# Designing a minibinder against a DUF2116 family Zn-ribbon protein

The target is a DUF2116 family Zn-ribbon domain-containing protein from a Bacteroidales bacterium. The sequence used here may be just one domain of it.

Target sequence: MGYDKNIRKMPVCLECGNRIRYGRTDKKFCCEDCRTKHHNDLARAGRSFRNKVIAIINRNYEILDGILRMGMDSADLVDLSALGFAPGMVTSYRHIGKHDVFTCYDIKYIMTKTRIYSIVKINNLSVNLQIKTEMKDQ

Its site was mostly helical, with G66, I67, R69, M70, V78, D79, L80, A82 and L83 in helices, A75 and D76 in strand, and G71 in a loop. That surface mixed nonpolar side chains with charges of both signs.

The starting minibinder, 90 residues long: MEEYLERLLERLFRLAEEYRRFSRDRDEYDRMYMKVRFLYDKFEAYSRAARSGGPEARREAEERLRRLAEELEEVAREYEARLERARRAQ

The predicted pose of the binder on its target:
Amino acid sequence: MGYDKNIRKMPVCLECGNRIRYGRTDKKFCCEDCRTKHHNDLARAGRSFRNKVIAIINRNYEILDGILRMGMDSADLVDLSALGFAPGMVTSYRHIGKHDVFTCYDIKYIMTKTRIYSIVKINNLSVNLQIKTEMKDQ
Amino acid sequence: MEEYLERLLERLFRLAEEYRRFSRDRDEYDRMYMKVRFLYDKFEAYSRAARSGGPEARREAEERLRRLAEELEEVAREYEARLERARRAQ
């Protein structure tokens, strides 16, 4: 009789959905395994999303690197989109003079409505010098 | 159209490989090979879009394949000229 009253007030487990049979009425999980699984699933979902974003940026990098490896420094955005290029997925952006300048890891490029241009590999020192020089020449 | 483009791409791979046999310029060979791979990837992407896209996407993909055919023909002429120069310089 008494434990029927306590059972009706006891919460359900956030992981398995079974009514929690013992403990405080603010208990969230029926056992340590459920608690661990629940927290691990939340952490995995967070890592899964970030990994998906990174994969998109990595694919952009592979495409840009391929253009450089064939000895070119520009490409048509329609072609890039067909290859899986995602224009909004960049590691940095600056508006310099009249140009929209983007980076994808260590590759810099200028993007317009229809094309990307001036694709080049960079390093930290070269990036700073190139940006200043381009601004003066504009 | 697809069969013609496949033959052009196969020809380009062979031209690049022949260039490698007659030239010591590894950087030029690498650029030639990477370009053919890039063009092949475009062929695959637009071929897929032409087969499985909606009417608008299919029309655009077919136009892109037509332009790709023109590009492949231009690249073939360029690769043949490079191969000819490499054979004569041997």

The binder faced the site with its second helix and part of its third. Each trial applied one or two substitutions to the incumbent, the best design up to that point, and was judged against it. All structures and binding changes here are computational predictions, not experimental observations.

## Trial 1: Positions 41 and 60

Changing D to V at position 41 and E to D at position 60 was predicted to diminish binding sharply. Binder D41, in helix 2, had only grazed the target's L83, and binder E60, in helix 3, had grazed V78. The variant could not be placed reliably on the target. Such faint contacts do not explain so large a loss, and neither substitution could be blamed alone.

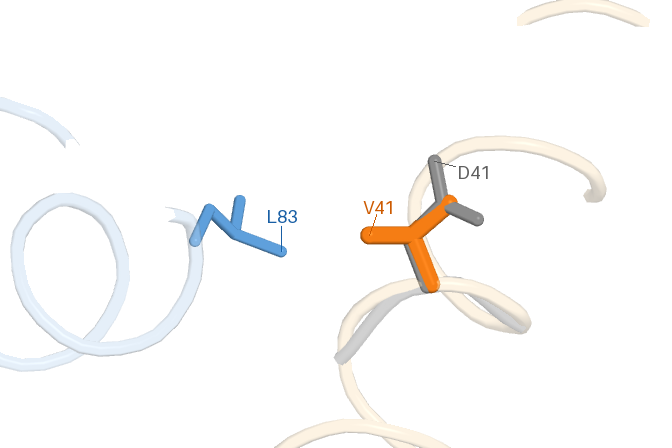
D to V at position 41 near target L83, with the variant laid onto the earlier pose (old side chain gray, new one orange, target residues blue). The close-ups each come from a single predicted structure, whose polar contacts are dashed; the discussion ignores those that don't recur across predictions.

## Trial 2: Positions 35 and 38

With K to E at position 35 and F to M at position 38, the modelled interaction got much weaker. In helix 2, K35 had rested against the target's M70, while F38 had nestled among I67, M70 and L83. No dependable binding pose emerged. Losing a rigid ring from this hydrophobic patch may have hurt, as may the charge reversal beside it.

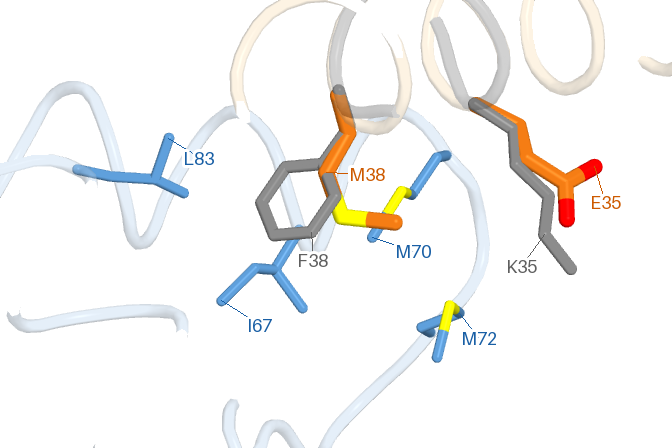
F to M at position 38 and K to E at position 35, laid onto the earlier pose, with target I67, M70, M72 and L83.

## Trial 3: Position 35

On its own, K to A at position 35 was predicted to diminish binding greatly. Alanine still touched the target's M70, but elsewhere binder R64 lost its salt bridge to target D79. Lysine's long hydrocarbon stem may have helped seat the helix in a way that a methyl group could not.

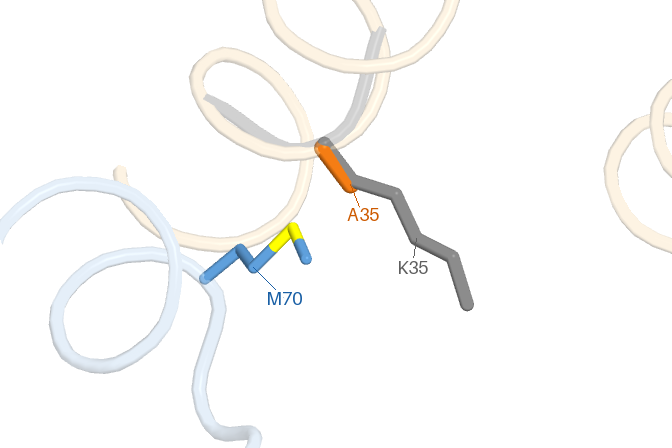
K to A at position 35 beside target M70, with the old binder laid onto the new pose.

## Trial 4: Position 30

The substitution D to E at position 30 was predicted to boost binding. D30, in helix 2, had only brushed the target's R69, whereas E30 formed a salt bridge with it. Glutamate carries the same charge one methylene farther out, which probably gave it the reach to pair with the arginine. This variant became the incumbent.

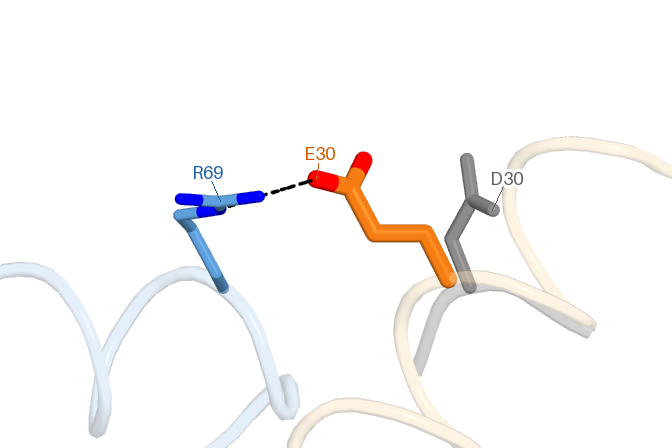
D to E at position 30, with target R69.

## Trial 5: Position 30

After E to V at position 30, the modelled interaction got weaker. The salt bridge to target R69 gave way to a glancing contact. Short and uncharged, valine has little to offer an arginine's positive tip, which likely accounted for the loss. E30 stayed.

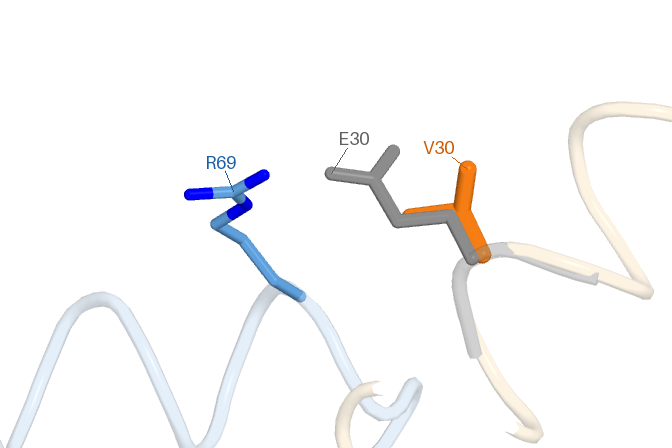
E to V at position 30, with target R69.

## Trial 6: Positions 34 and 42

Pairing M to S at position 34 with K to D at position 42 was predicted to diminish binding severely. Both sat in helix 2, where M34 had lain against the target's R69 and M70, and K42 had contacted L83 and formed a salt bridge with D79. The variant's placement was uncertain. Serine offered less nonpolar surface and aspartate would put like charges together, so either could have contributed.

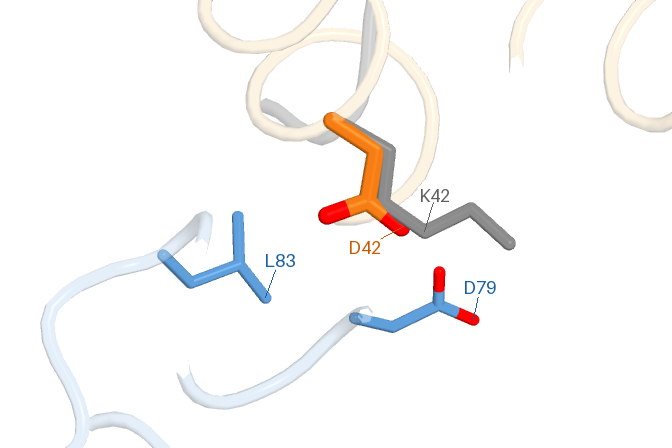
K to D at position 42, laid onto the earlier pose, with target D79 and L83.

## Trial 7: Positions 35 and 38

The modelled interaction became far weaker with K to S at position 35 and F to I at position 38. In the incumbent, both residues touched the target's M70, and F38 also reached L83. No trustworthy pose was found for the variant. Isoleucine is hydrophobic but lacks a broad, flat face, and serine is much shorter than lysine, so together they may have left M70 poorly covered.

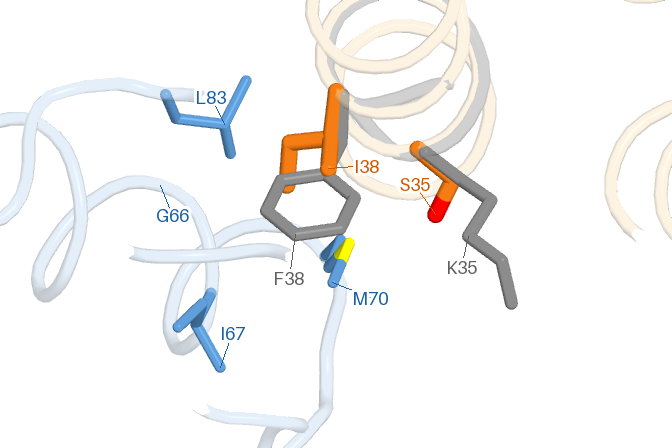
F to I at position 38 and K to S at position 35, laid onto the earlier pose, with target G66, I67, M70 and L83.

## Trial 8: Position 42

Swapping K to R at position 42 was predicted to diminish binding. Like lysine, arginine lay against the target's D79 and L83 and made a salt bridge to D79, so the contacts do not explain the decline. Its bulkier tip may have fitted less well, but the incumbent's K42 was kept either way.

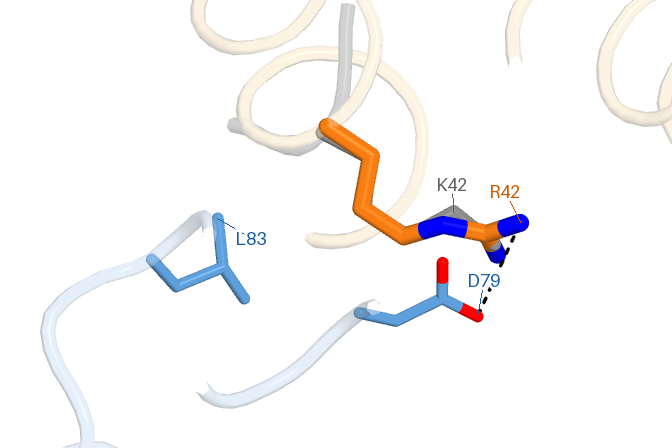
K to R at position 42, with target D79 and L83.

## Trial 9: Positions 34 and 35

Together, M to Q at position 34 and K to G at position 35 made the modelled interaction much weaker. Both original residues had leaned on the target's M70, with M34 also meeting R69. The variant had no well-defined pose. Glutamine is more polar than methionine, while glycine removes the side chain and tends to destabilize helices. Their separate effects remained unknown.

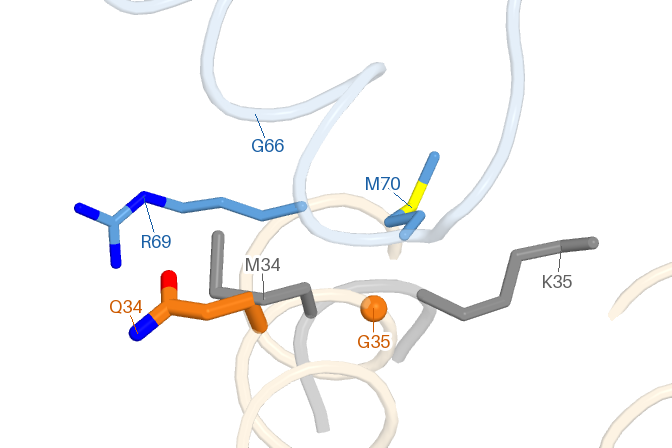
M to Q at position 34 and K to G at position 35, with target G66, R69 and M70.

## Trial 10: Position 30

Going from E to Y at position 30 was predicted to diminish binding by a wide margin. Tyrosine only skimmed the target's R69, and the salt bridge was gone. As with valine, the missing negative charge probably mattered, though the contacts do not show why tyrosine cost more.

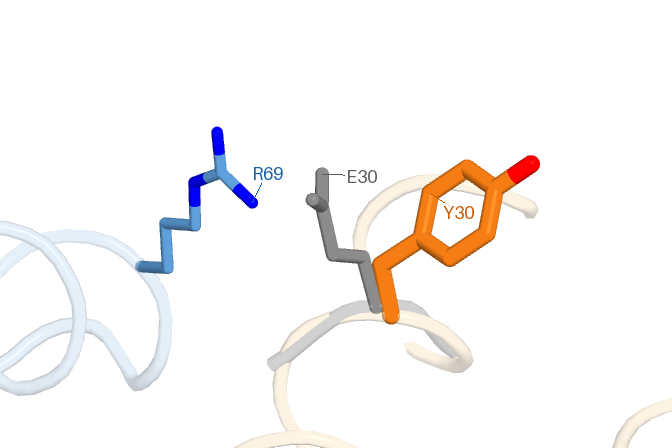
E to Y at position 30, with target R69.

## Trial 11: Position 64

With R to K at position 64, the modelled interaction weakened greatly. From helix 3, R64 had formed salt bridges with the target's D76 and D79 while lying against V78. Lysine lost those bridges and kept only a light touch on V78. Arginine's longer reach and broad guanidinium group probably let it span the aspartates, something positive charge alone did not achieve.

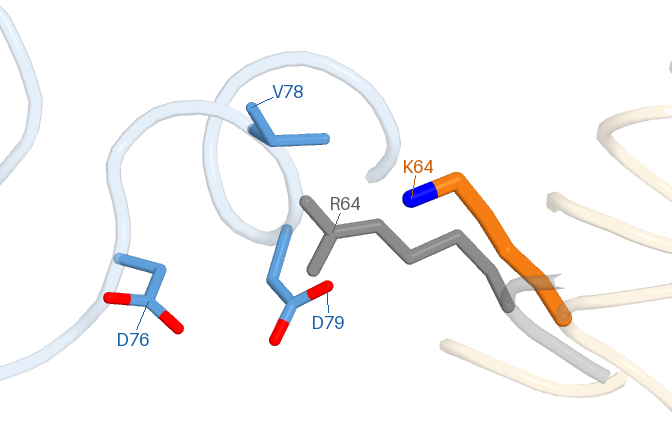
R to K at position 64, with target D76, V78 and D79.

## Trial 12: Positions 31 and 38

The combination of R to H at position 31 and F to M at position 38 was predicted to diminish binding steeply. R31, in helix 2, had covered the target's M70 and G71, and F38 had bridged M70 and L83. The variant could not be positioned with confidence. Every variant lacking a ring at 38 had fared badly, suggesting that it mattered, but each carried a second substitution, here the shorter histidine.

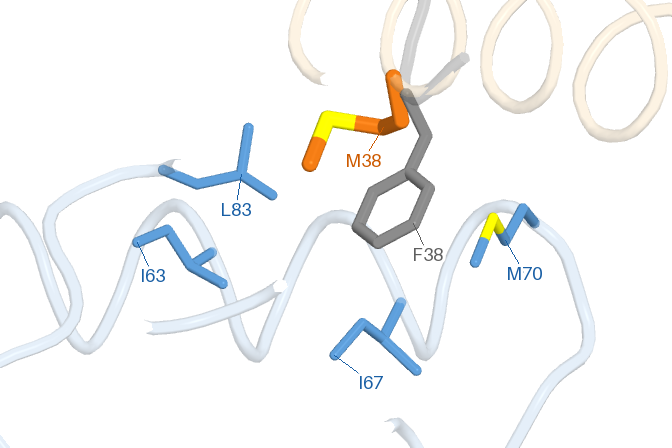
F to M at position 38, laid onto the earlier pose, with target I63, I67, M70 and L83.

## Trial 13: Positions 42 and 46

Introducing K to D at position 42 and Y to F at position 46 left the modelled interaction far weaker. Y46, in helix 2, had hydrogen-bonded to the target's D79 and the backbone of V78 while resting on A82, and K42 had paired with D79. No reliable pose remained. Phenylalanine lacks tyrosine's hydroxyl and aspartate would repel D79, so both plausibly undermined the same polar network.

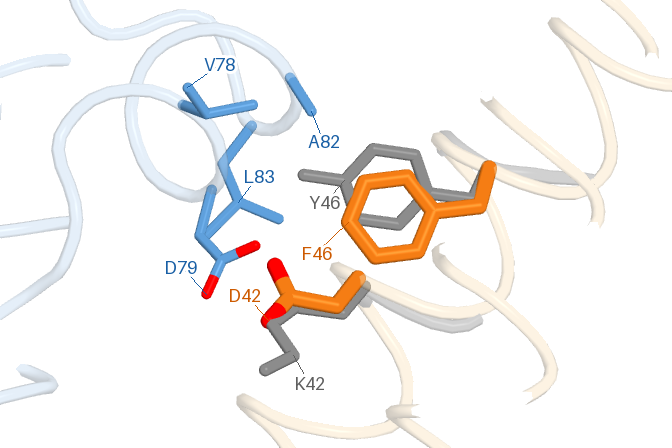
Y to F at position 46 and K to D at position 42, laid onto the earlier pose, with target V78, D79, A82 and L83.

## Trial 14: Positions 34 and 38

Changing M to Y at position 34 and F to Y at position 38 was predicted to boost binding. Y34 kept methionine's contacts with the target's R69 and M70 and added a hydrogen bond to R69. Y38 sat against M70 and L83, as phenylalanine had. The new hydrogen bond is a plausible source of the gain, but neither substitution was tested alone. Both joined E30 in the new incumbent.

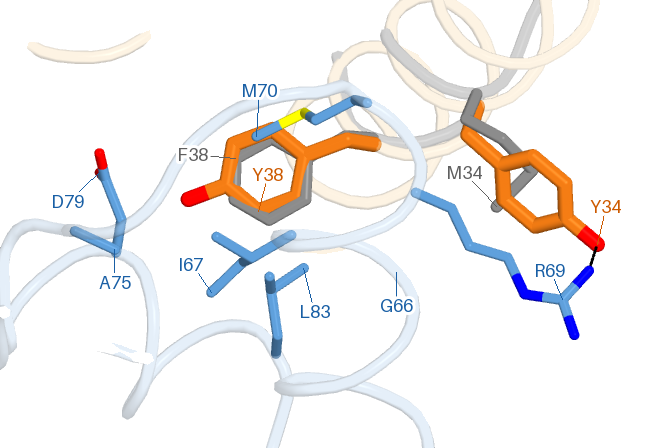
F to Y at position 38 and M to Y at position 34, with target G66, I67, R69, M70, A75, D79 and L83.

## Trial 15: Position 35

The modelled interaction got weaker with K to S at position 35. Serine made only marginal contact with the target's M70, and binder K42 lost touch with target L83. As with alanine, shortening this side chain disturbed a contact elsewhere, suggesting that lysine helped hold the wider interface in place. K35 was retained.

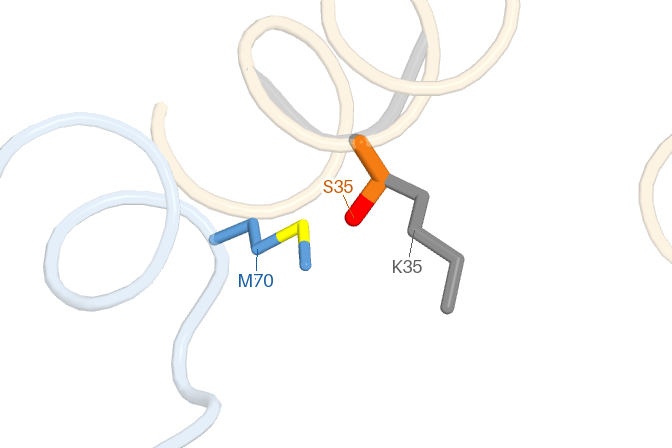
K to S at position 35, with target M70.

## Trial 16: Position 27

Replacing D with K at position 27 left predicted binding essentially unchanged. Neither residue at this helix 2 position made a lasting contact with the target, which probably explains why a charge reversal was tolerated. The incumbent kept D27.

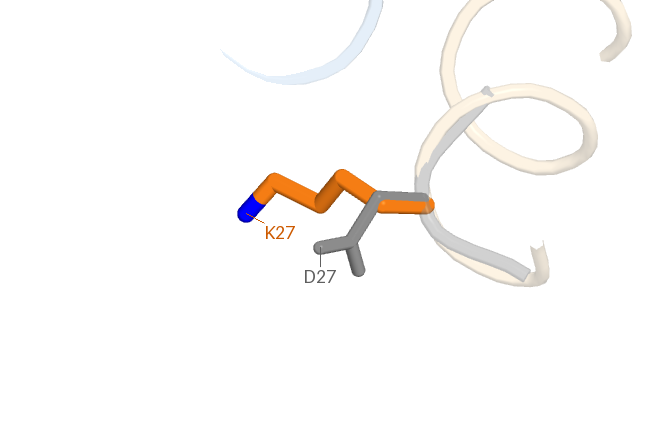
D to K at position 27, with the old binder laid onto the new pose and no target residue close enough to draw.

## What the predictions favor at this site

The best design overall came from trial 14 and carried D to E at position 30, M to Y at position 34 and F to Y at position 38. It was predicted to bind much more strongly than the starting design, with a confidently modelled interface.

Final sequence: MEEYLERLLERLFRLAEEYRRFSRDRDEYERMYYKVRYLYDKFEAYSRAARSGGPEARREAEERLRRLAEELEEVAREYEARLERARRAQ

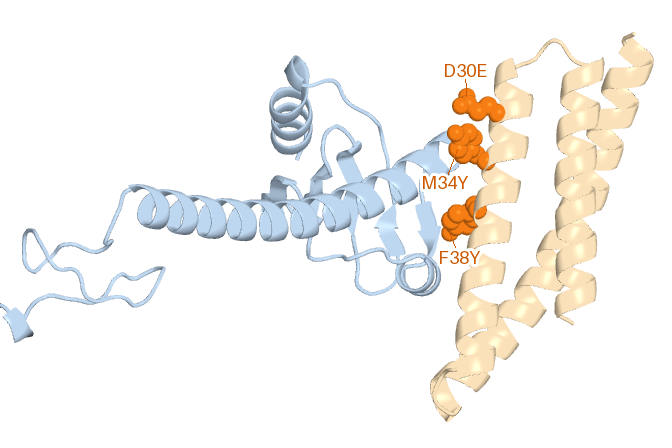
The final complex, with the target pale blue, the binder pale orange and the side chains that differ from the start as orange spheres.

Around the target's R69, the predictions favor glutamate at binder position 30, long enough for a salt bridge. Across M70 and L83, they favor tyrosines at 34 and 38, tested only as a pair, with Y34 also hydrogen-bonding to R69. The long side chains of R31 and K35 completed the cover over M70.

At the target's acidic patch, they favor arginine at binder position 64 to span D76 and D79, and lysine at 42 to pair with D79. Y46 added hydrogen bonds there and joined A45 against target A82, though its own contribution was never isolated.

The predictions argue against uncharged residues at 30, small ones at 35, and even the conservative exchange of lysine and arginine at 42 or 64. Aspartate at 42 and loss of the ring at 38 also look risky, although that evidence came only from paired substitutions.